User: The target is a bacterial retroviral-type aspartyl protease, possibly a single domain of it, and the binder is a 65-residue minibinder.

Target sequence: MGTFHVKFTIRNPANPERSLHLEGLVDSGAHFTQVPMTLLEQIGLIPFGTRRVQYADGTVISKPVASAEIQIGDEVTPTVILCGGPSDLILLGAFTLEGLNLGVDPVRKTLVPLIAPQA

Starting binder: SEPEELVENAMKLLDELFEVGNYKFVRIVIDFAMEEVEEDDEYSPELVKKLKKHIKKIKRKLKKQ

The two are predicted to dock like this:
């Protein structure tokens, strides 16, 4: 069980000056990054599609998605964000962390760099 | 969100991203939107055609960059 919080910047990819500094939960069970819609609206992000997500009880629902740029340290990646409701947690998902070249050390509860290939 | 609104938002987003030169994100939105309309039957044939027409225009512009 490797849950912990990480600070990150989320930016509007069409207007990068519109950004927020957020703190998100890194959870090994989350594939998609999720941010409450009210926060996304603050930086001009709007839904442009949906994704089906499955909960532990087997329920499947469609959630709206937006597109954002996420930065942690010097690493930046484009990512698709699930638009959460007002009570949903801010989650940093595995797909976003992979795009940032970051892995999870669940024992130390930290993000660690992935080793880049050397030609 | 209604399918019509999502398609309008996708087309607007593609235009905005292309205008500012964020072509990596243009590709990401194209790929996402195409997968969505092919897998989700809530999008009418008219909406799918509208989105695909817009995507063709954007792809043509990308080839000229």
């Amino acid at each position: 069980m490797g849950t912990f919080h990480v600070k990150f910047t989320i930016r509007n990819p069409a207007n990068p000056e519109r950004s927020l500094h957020l703190e998100g939960l890194v959870d090994s069970g989350a594939h998609f990054t999720q941010v409450p819609m009210t926060l996304l609206e603050q930086i001009g992000l709007i839904p442009f599609g949906t994704r089906r997500v499955q909960y532990a009880d087997g329920t499947v629902i469609s959630k709206p998605v937006a597109s954002a740029e996420i930065q942690i340290g010097d690493e930046v990646t484009p990512t698709v964000i699930l638009c959460g409701g007002p009570s949903d947690l801010i989650l940093l998902g595995a797909f976003t962390l992979e795009g940032l070249n970051l892995g999870v050390d669940p024992v130390r509860k930290t993000l660690v760099p992935l080793i880049a290939p050397q030609a | 969100s209604e399918p019509e609104e999502l398609v309008e938002n996708a087309m607007k987003l593609l235009d905005e991203l292309f205008e500012v030169g964020n072509y990596k994100f243009v590709r990401i939105v194209i790929d996402f939107a195409m997968e969505e309309v092919e897998e989700d039957d809530e999008y009418s044939p008219e909406l799918v055609k509208k989105l695909k027409k817009h995507i063709k225009k954007i792809k043509r512009k990308l080839k000229k960059q």

Where do they meet?

Advisor: The site spans target strand residues F48 to R51, V65, S67, E69 and P78 to V80, plus loop residues P13, A14, I46 and P47. The binder lays its first two helices across it. All structures and binding outcomes here are computed, not measured. Each round makes swaps in the incumbent, the best binder so far, and is compared with it.

User: The first round is S1R/L6V/L17I. Binder S1 grazes target P47, L6 rests on P47, F48 and G49, and L17 on P13 and A14. Will the binder engage more strongly?

Advisor: No, far less strongly, with no reliable pose predicted. Valine and isoleucine branch close to the backbone and may fit these helical positions less well than leucine, but no single swap can be blamed.

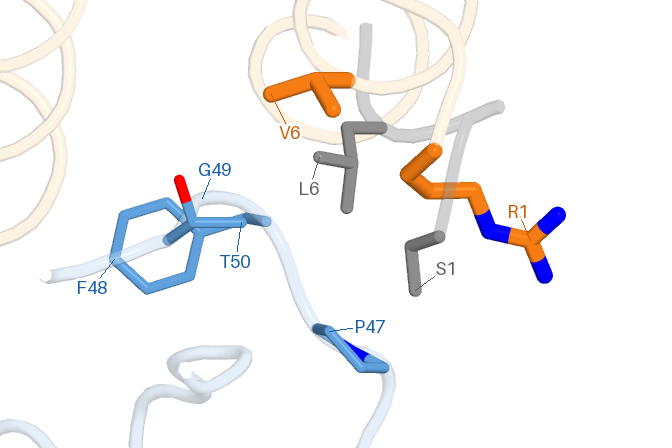
L6V and S1R near target P47 to T50, with old side chains gray, new ones orange and target residues blue. Only one of the repeated predictions is pictured each time, with dashes for its possible hydrogen bonds; the text goes by what most predictions agree on, which may be fewer bonds.

User: Binder L6 covers target P47 to G49, F32 touches F48, G49, R51, V65 and V80, and E36 hydrogen-bonds to T50. Would L6E/F32Y/E36K hold more firmly?

Advisor: No, much less firmly in the prediction, which finds no settled pose. A charge at 6 or a hydroxyl at 32 could be costly to bury against nonpolar surface, and lysine cannot accept hydrogen bonds as glutamate does.

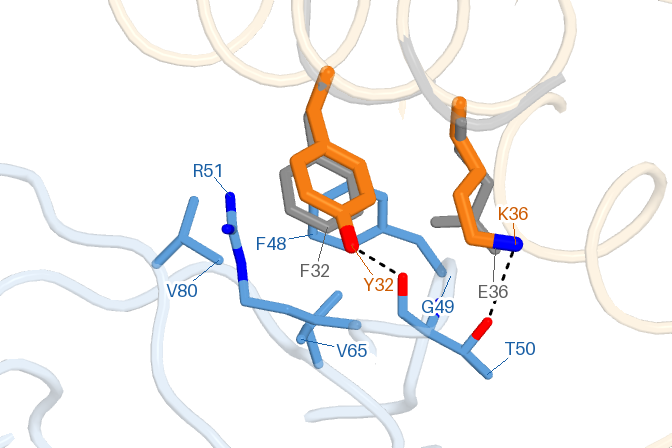
F32Y and E36K beside target F48 to R51, V65 and V80.

User: I'm thinking about L6F/E16K. Binder L6 lies on target P47 to G49, and E16 just brushes A14. Worth it?

Advisor: Probably not; binding is predicted to fall steeply, and the placement becomes uncertain. Phenylalanine keeps position 6 hydrophobic but may be too bulky, though the charge reversal at 16 could also matter.

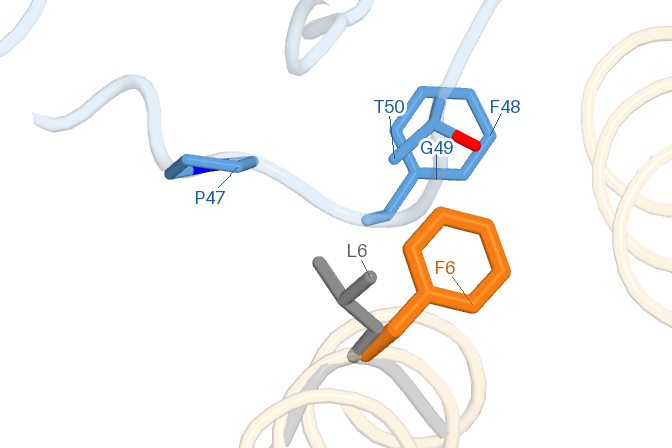
L6F laid onto the earlier design's pose, by target P47 to T50.

User: Binder N9 touches target I46 and F48 and hydrogen-bonds to the P47 backbone. L17 meets P13 and A14, and V29 meets F48. Does N9W/L17V/V29E change the hold?

Advisor: Yes, the modelled binder loses hold badly, with no dependable pose. Plausible causes are losing the asparagine amide, shortening 17 and placing a charge against the F48 ring.

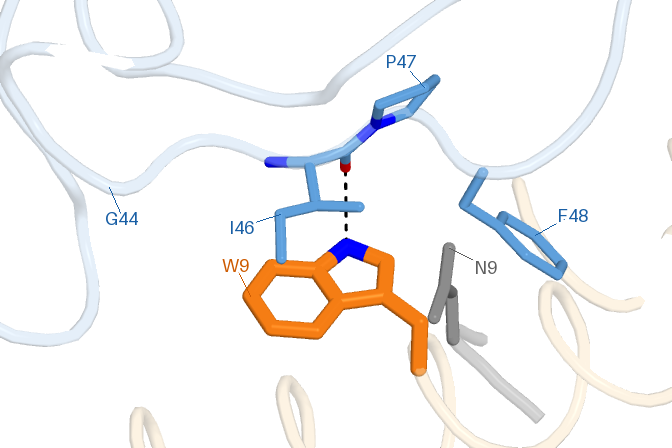
N9W near target G44, I46, P47 and F48.

User: Binder K24 leans on target P78. Is K24R an upgrade over the incumbent?

Advisor: No, it's a predicted sideways move. Arginine leans on P78 too, so one long, positive side chain seems as good as the other. K24 stays.

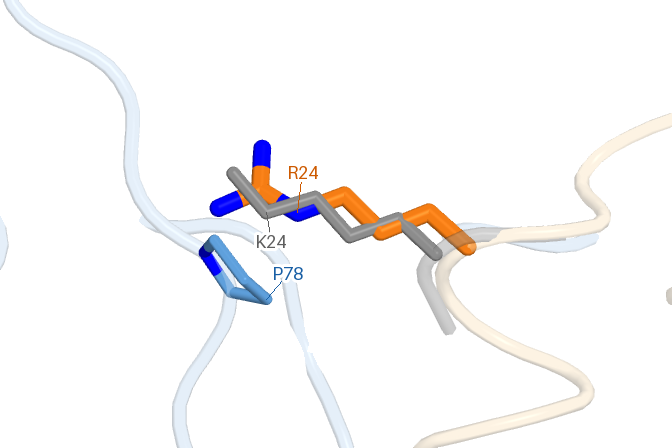
K24R next to target P78.

User: Binder E5 has no steady target contact, while E36 touches G49 and T50 and hydrogen-bonds to T50, including its backbone. Will E5V/E36Q engage more strongly?

Advisor: Yes, more strongly by prediction, and it becomes the incumbent. Q36 keeps those contacts and hydrogen bonds, V5 stays off the target, and binder E35 loses its salt bridge to target R51. A neutral amide may be cheaper to bury against the strand than a carboxylate, but the two swaps aren't separated.

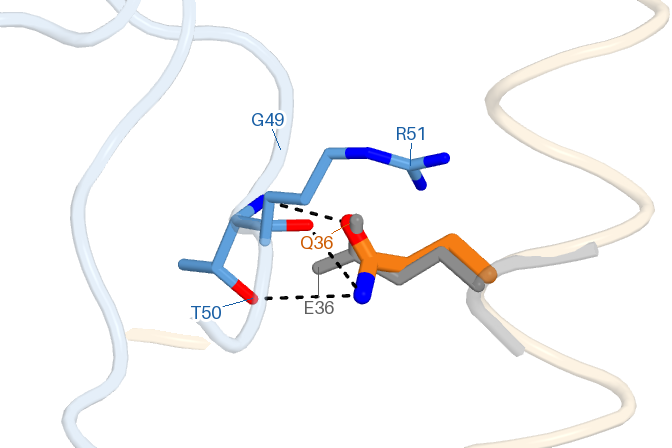
E36Q beside target G49, T50 and R51.

User: Binder L6 sits on target P47 to G49, F25 spans P13, S67, A68, E69 and P78, and F32 lies among F48, V65 and V80. Would L6Y/F25R/F32Y grip more firmly?

Advisor: No, far less firmly; the prediction can't place it with confidence. Each swap adds a polar group to a nonpolar contact, so any of them might be responsible.

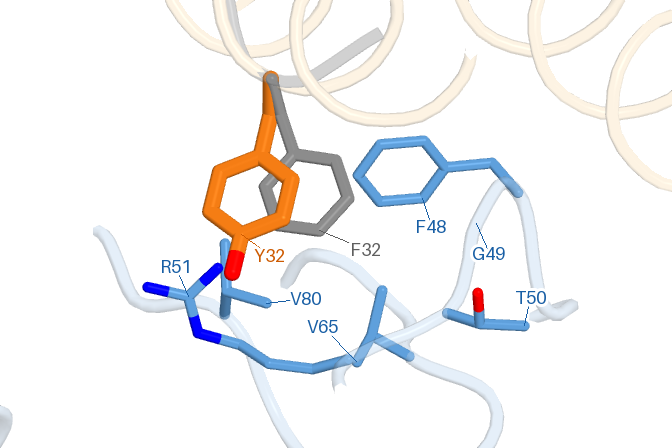
F32Y laid onto the earlier design's pose, among target F48 to R51, V65 and V80.

User: What about I28L/A33S/I55V? Binder I28 touches target P78, while A33 and the third helix's I55 make no steady contact. Worth it?

Advisor: Probably, yes. A gain in binding is predicted, and all three swaps carry forward. L28 reaches V80 as well as P78, S33 grazes F48, and V55 stays off the target. Leucine's wider hydrophobic contact is a plausible reason, though it isn't tested alone.

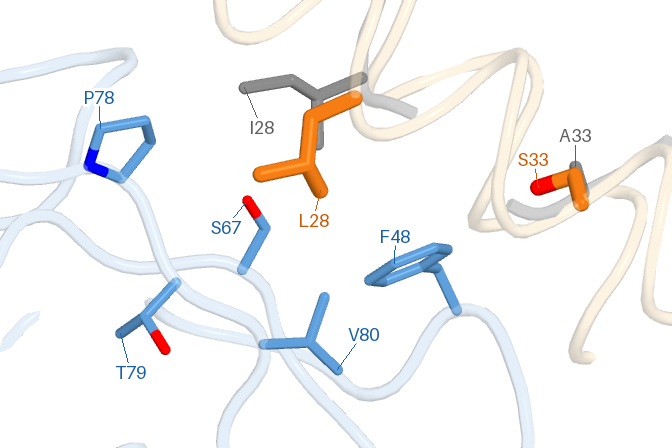
I28L and A33S near target F48, S67 and P78 to V80.

User: Binder E16 skims target A14, K24 now has no steady contact, and L28 rests on P78 and V80. If we swap in E16L/K24M/L28M, does it hold any differently?

Advisor: Yes, it's predicted to lose some hold. L16 still only skims A14, M24 meets P78, and M28 trades V80 for T79. Binder A10 also comes off F48, and Q36 stops nestling against T50. The binder may shift slightly, giving up more than it gains.

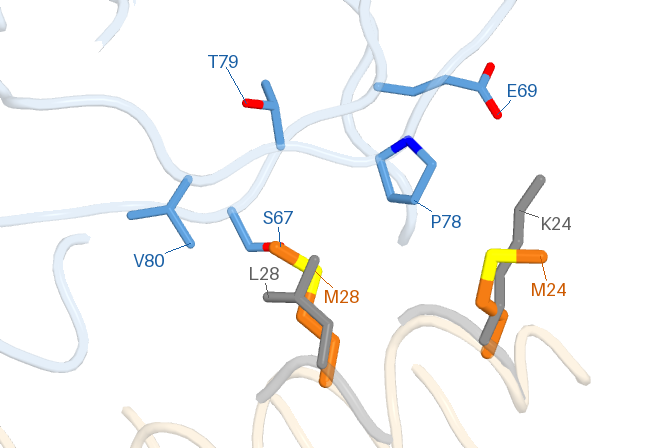
L28M and K24M by target S67, E69 and P78 to V80.

User: Binder F25 lies across target P13, S67, A68, E69 and P78. Is F25S an upgrade?

Advisor: Yes, it's a predicted upgrade and the new incumbent. Serine only grazes P13, S67, E69 and P78, but binder N22 gains a hydrogen bond to E69 and F32 gains contact with T50. The ring may have been crowding a partly polar patch, keeping other residues from settling in.

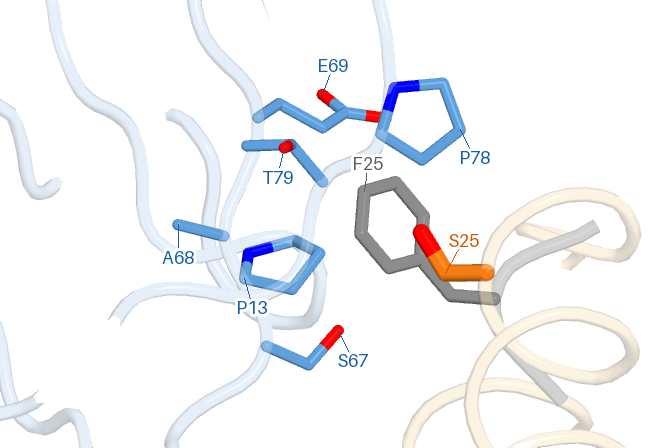
F25S facing target P13, S67 to E69, P78 and T79.

User: Binder S25 now sits lightly near target P13, S67, E69 and P78. Will S25R engage more strongly?

Advisor: No, the computed binding is far weaker. Arginine meets P78 and forms a salt bridge with E69, yet binder F32 loses T50. As with phenylalanine, bulk here probably disturbs the wider fit, and the charge pair doesn't compensate.

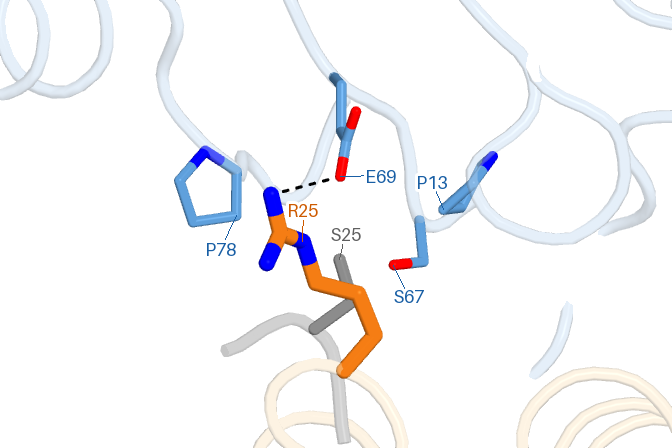
S25R near target P13, S67, E69 and P78.

User: In this incumbent, binder L28 covers target P78, T79 and V80. Would L28V hold more firmly?

Advisor: No, about as firmly in the prediction, so L28 stays. Valine touches only P78, which suggests the longer reach isn't essential here and cautions against crediting leucine for the earlier gain.

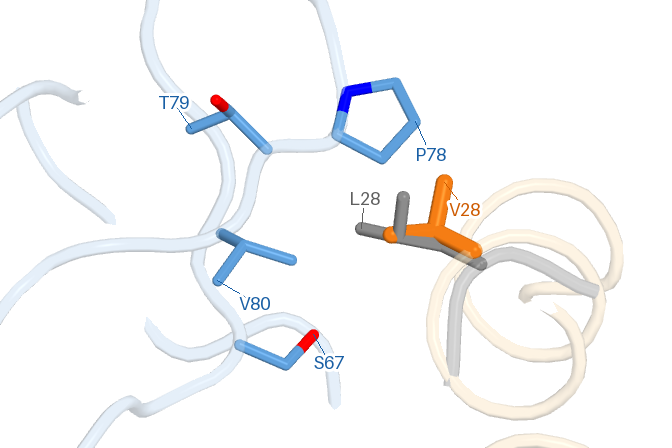
L28V beside target S67 and P78 to V80.

User: I'm considering N9F/K24I/L28V. Binder N9 touches target I46 and hydrogen-bonds to the P47 backbone, K24 brushes P78, and L28 covers P78 to V80. Worth it?

Advisor: Probably not; a large drop is predicted, without a trustworthy pose. L28V alone is tolerated, so suspicion falls on the other swaps or the combination. Phenylalanine at 9 cannot make the hydrogen bond to P47.

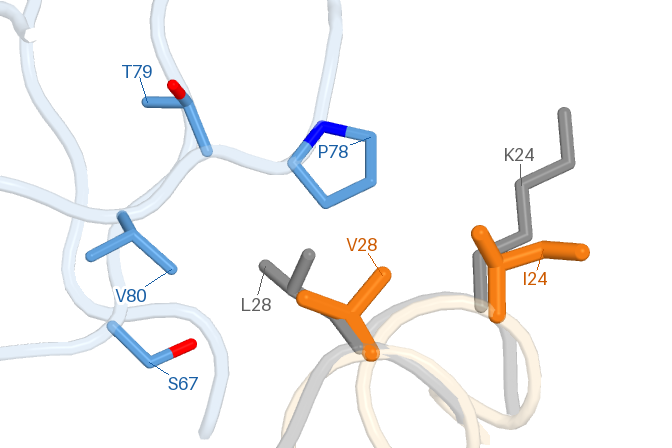
L28V and K24I laid onto the earlier design's pose, by target S67 and P78 to V80.

User: Binder A10 sits against target F48, F32 meets F48, T50, R51, V65 and V80, and Q36 hydrogen-bonds to T50. Does A10R/F32Y/Q36R change the hold?

Advisor: Yes, the predicted hold is much poorer and no clear pose emerges. Arginine may not fit where alanine meets F48, and at 36 it brings positive charge near R51. F32Y again appears in a losing variant, but never by itself.

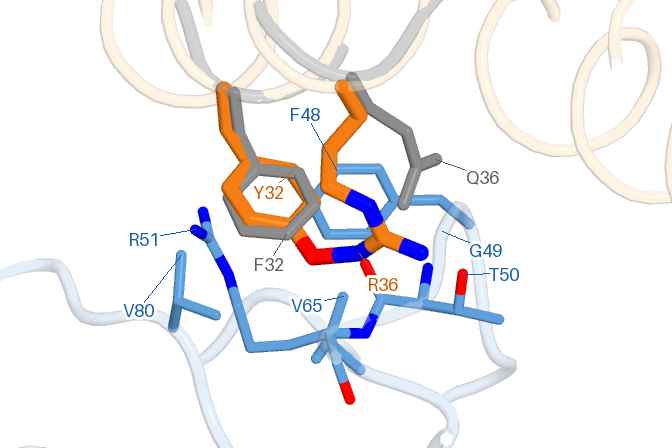
F32Y and Q36R around target F48 to R51, V65 and V80.

User: Binder D41 is in a loop, and I58 and R60 are in the third helix, none steadily touching the target. Is D41P/I58M/R60K an upgrade?

Advisor: No, it's modelled as a sideways move and isn't kept. The new residues also stay off the target, which probably explains the small effect. Binder F32 loses T50, so that contact alone doesn't seem decisive.

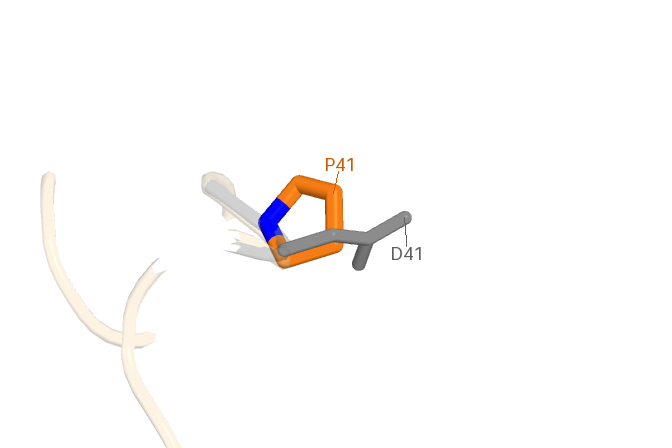
D41P, with no target residue close enough to draw.

User: Binder E35 now only grazes target R51. Will E35V engage more strongly?

Advisor: No, about as strongly by prediction, so E35 remains. Valine makes no steady contact. With the salt bridge already gone, there seems little to lose.

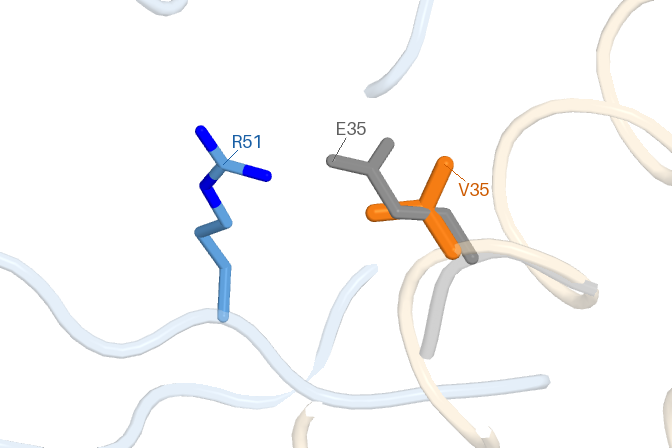
E35V near target R51.

User: Binder V20 lightly touches target P13 and A14. Would V20Q hold more firmly?

Advisor: No, it's expected to hold about as before, and V20 stays. Glutamine reaches target P16 instead, apparently exchanging one minor edge contact for another.

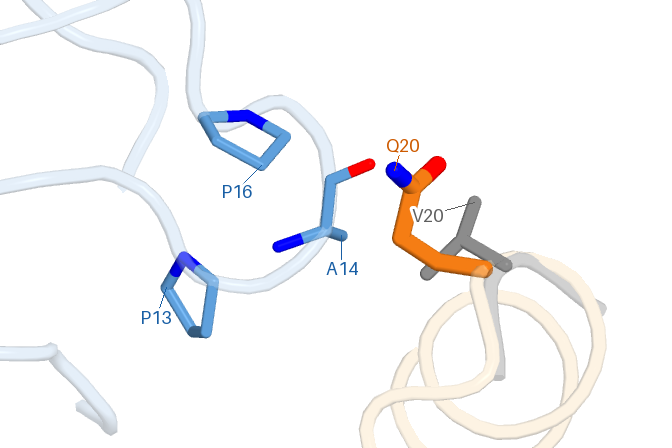
V20Q by target P13, A14 and P16.

User: How about N9R/E16A? Binder N9 meets target I46 and the P47 backbone, and E16 brushes A14. Worth it?

Advisor: Probably not; predicted binding falls sharply and the pose is unresolved. Arginine can donate hydrogen bonds but may be too long to reproduce asparagine's. That would fit the losses with tryptophan and phenylalanine at 9, although E16A could contribute.

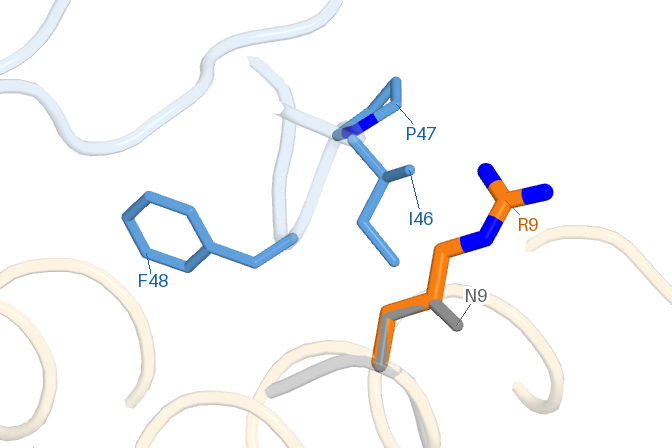
N9R laid onto the earlier design's pose, next to target I46, P47 and F48.

User: Binder S25 grazes target P13, S67, E69 and P78, while Q36 touches G49 and hydrogen-bonds to T50. If we swap in S25Q/Q36M, does it hold any differently?

Advisor: Yes, it's predicted to lose much of its hold, with no convincing pose. Glutamine returns bulk to 25, and methionine lacks the amide that bonds to T50. Either could explain it.

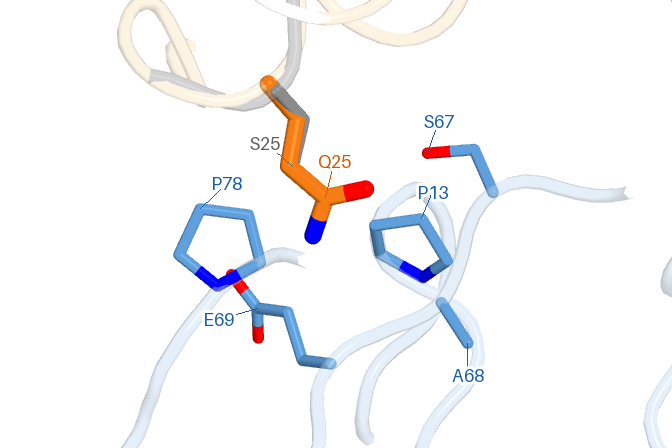
S25Q laid onto the earlier design's pose, facing target P13, S67 to E69 and P78.

User: Which design comes out best overall?

Advisor: The one carrying E5V/F25S/I28L/A33S/E36Q/I55V. It is predicted to bind far better than the start, with a confidently modelled interface.

Final binder: SEPEVLVENAMKLLDELFEVGNYKSVRLVIDFSMEQVEEDDEYSPELVKKLKKHVKKIKRKLKKQ

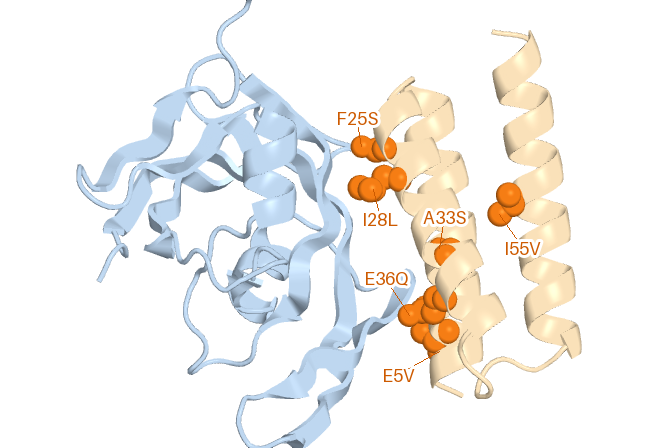
The final complex, with the target pale blue, the binder pale orange and side chains that differ from the start as orange spheres.

User: So what does this target want from a binder?

Advisor: The predictions favor a nonpolar cluster around target F48, formed by binder L6, A10, L13, V29 and F32, with F32 extending to V65 and V80. Binder L17 covers target P13 and A14, and leucine or valine at 28 covers P78.

Around that core they favor neutral amides: binder N9 bonding to the target's P47 backbone, N22 to the P13 backbone and E69, and Q36 to T50. The clearest single-swap lesson is to keep binder position 25 small, since serine beats both phenylalanine and arginine. Positions 20 and 35 tolerate the swaps tried, and a salt bridge to target R51 or E69 is no guarantee of better predicted binding.

The predictions argue against bulk at binder 9 or 25, charges in the F48 cluster, replacing L6 or F32, and losing the hydrogen bonds at 36. Apart from position 25, those warnings come from combined swaps, so the blame on any one residue remains an inference.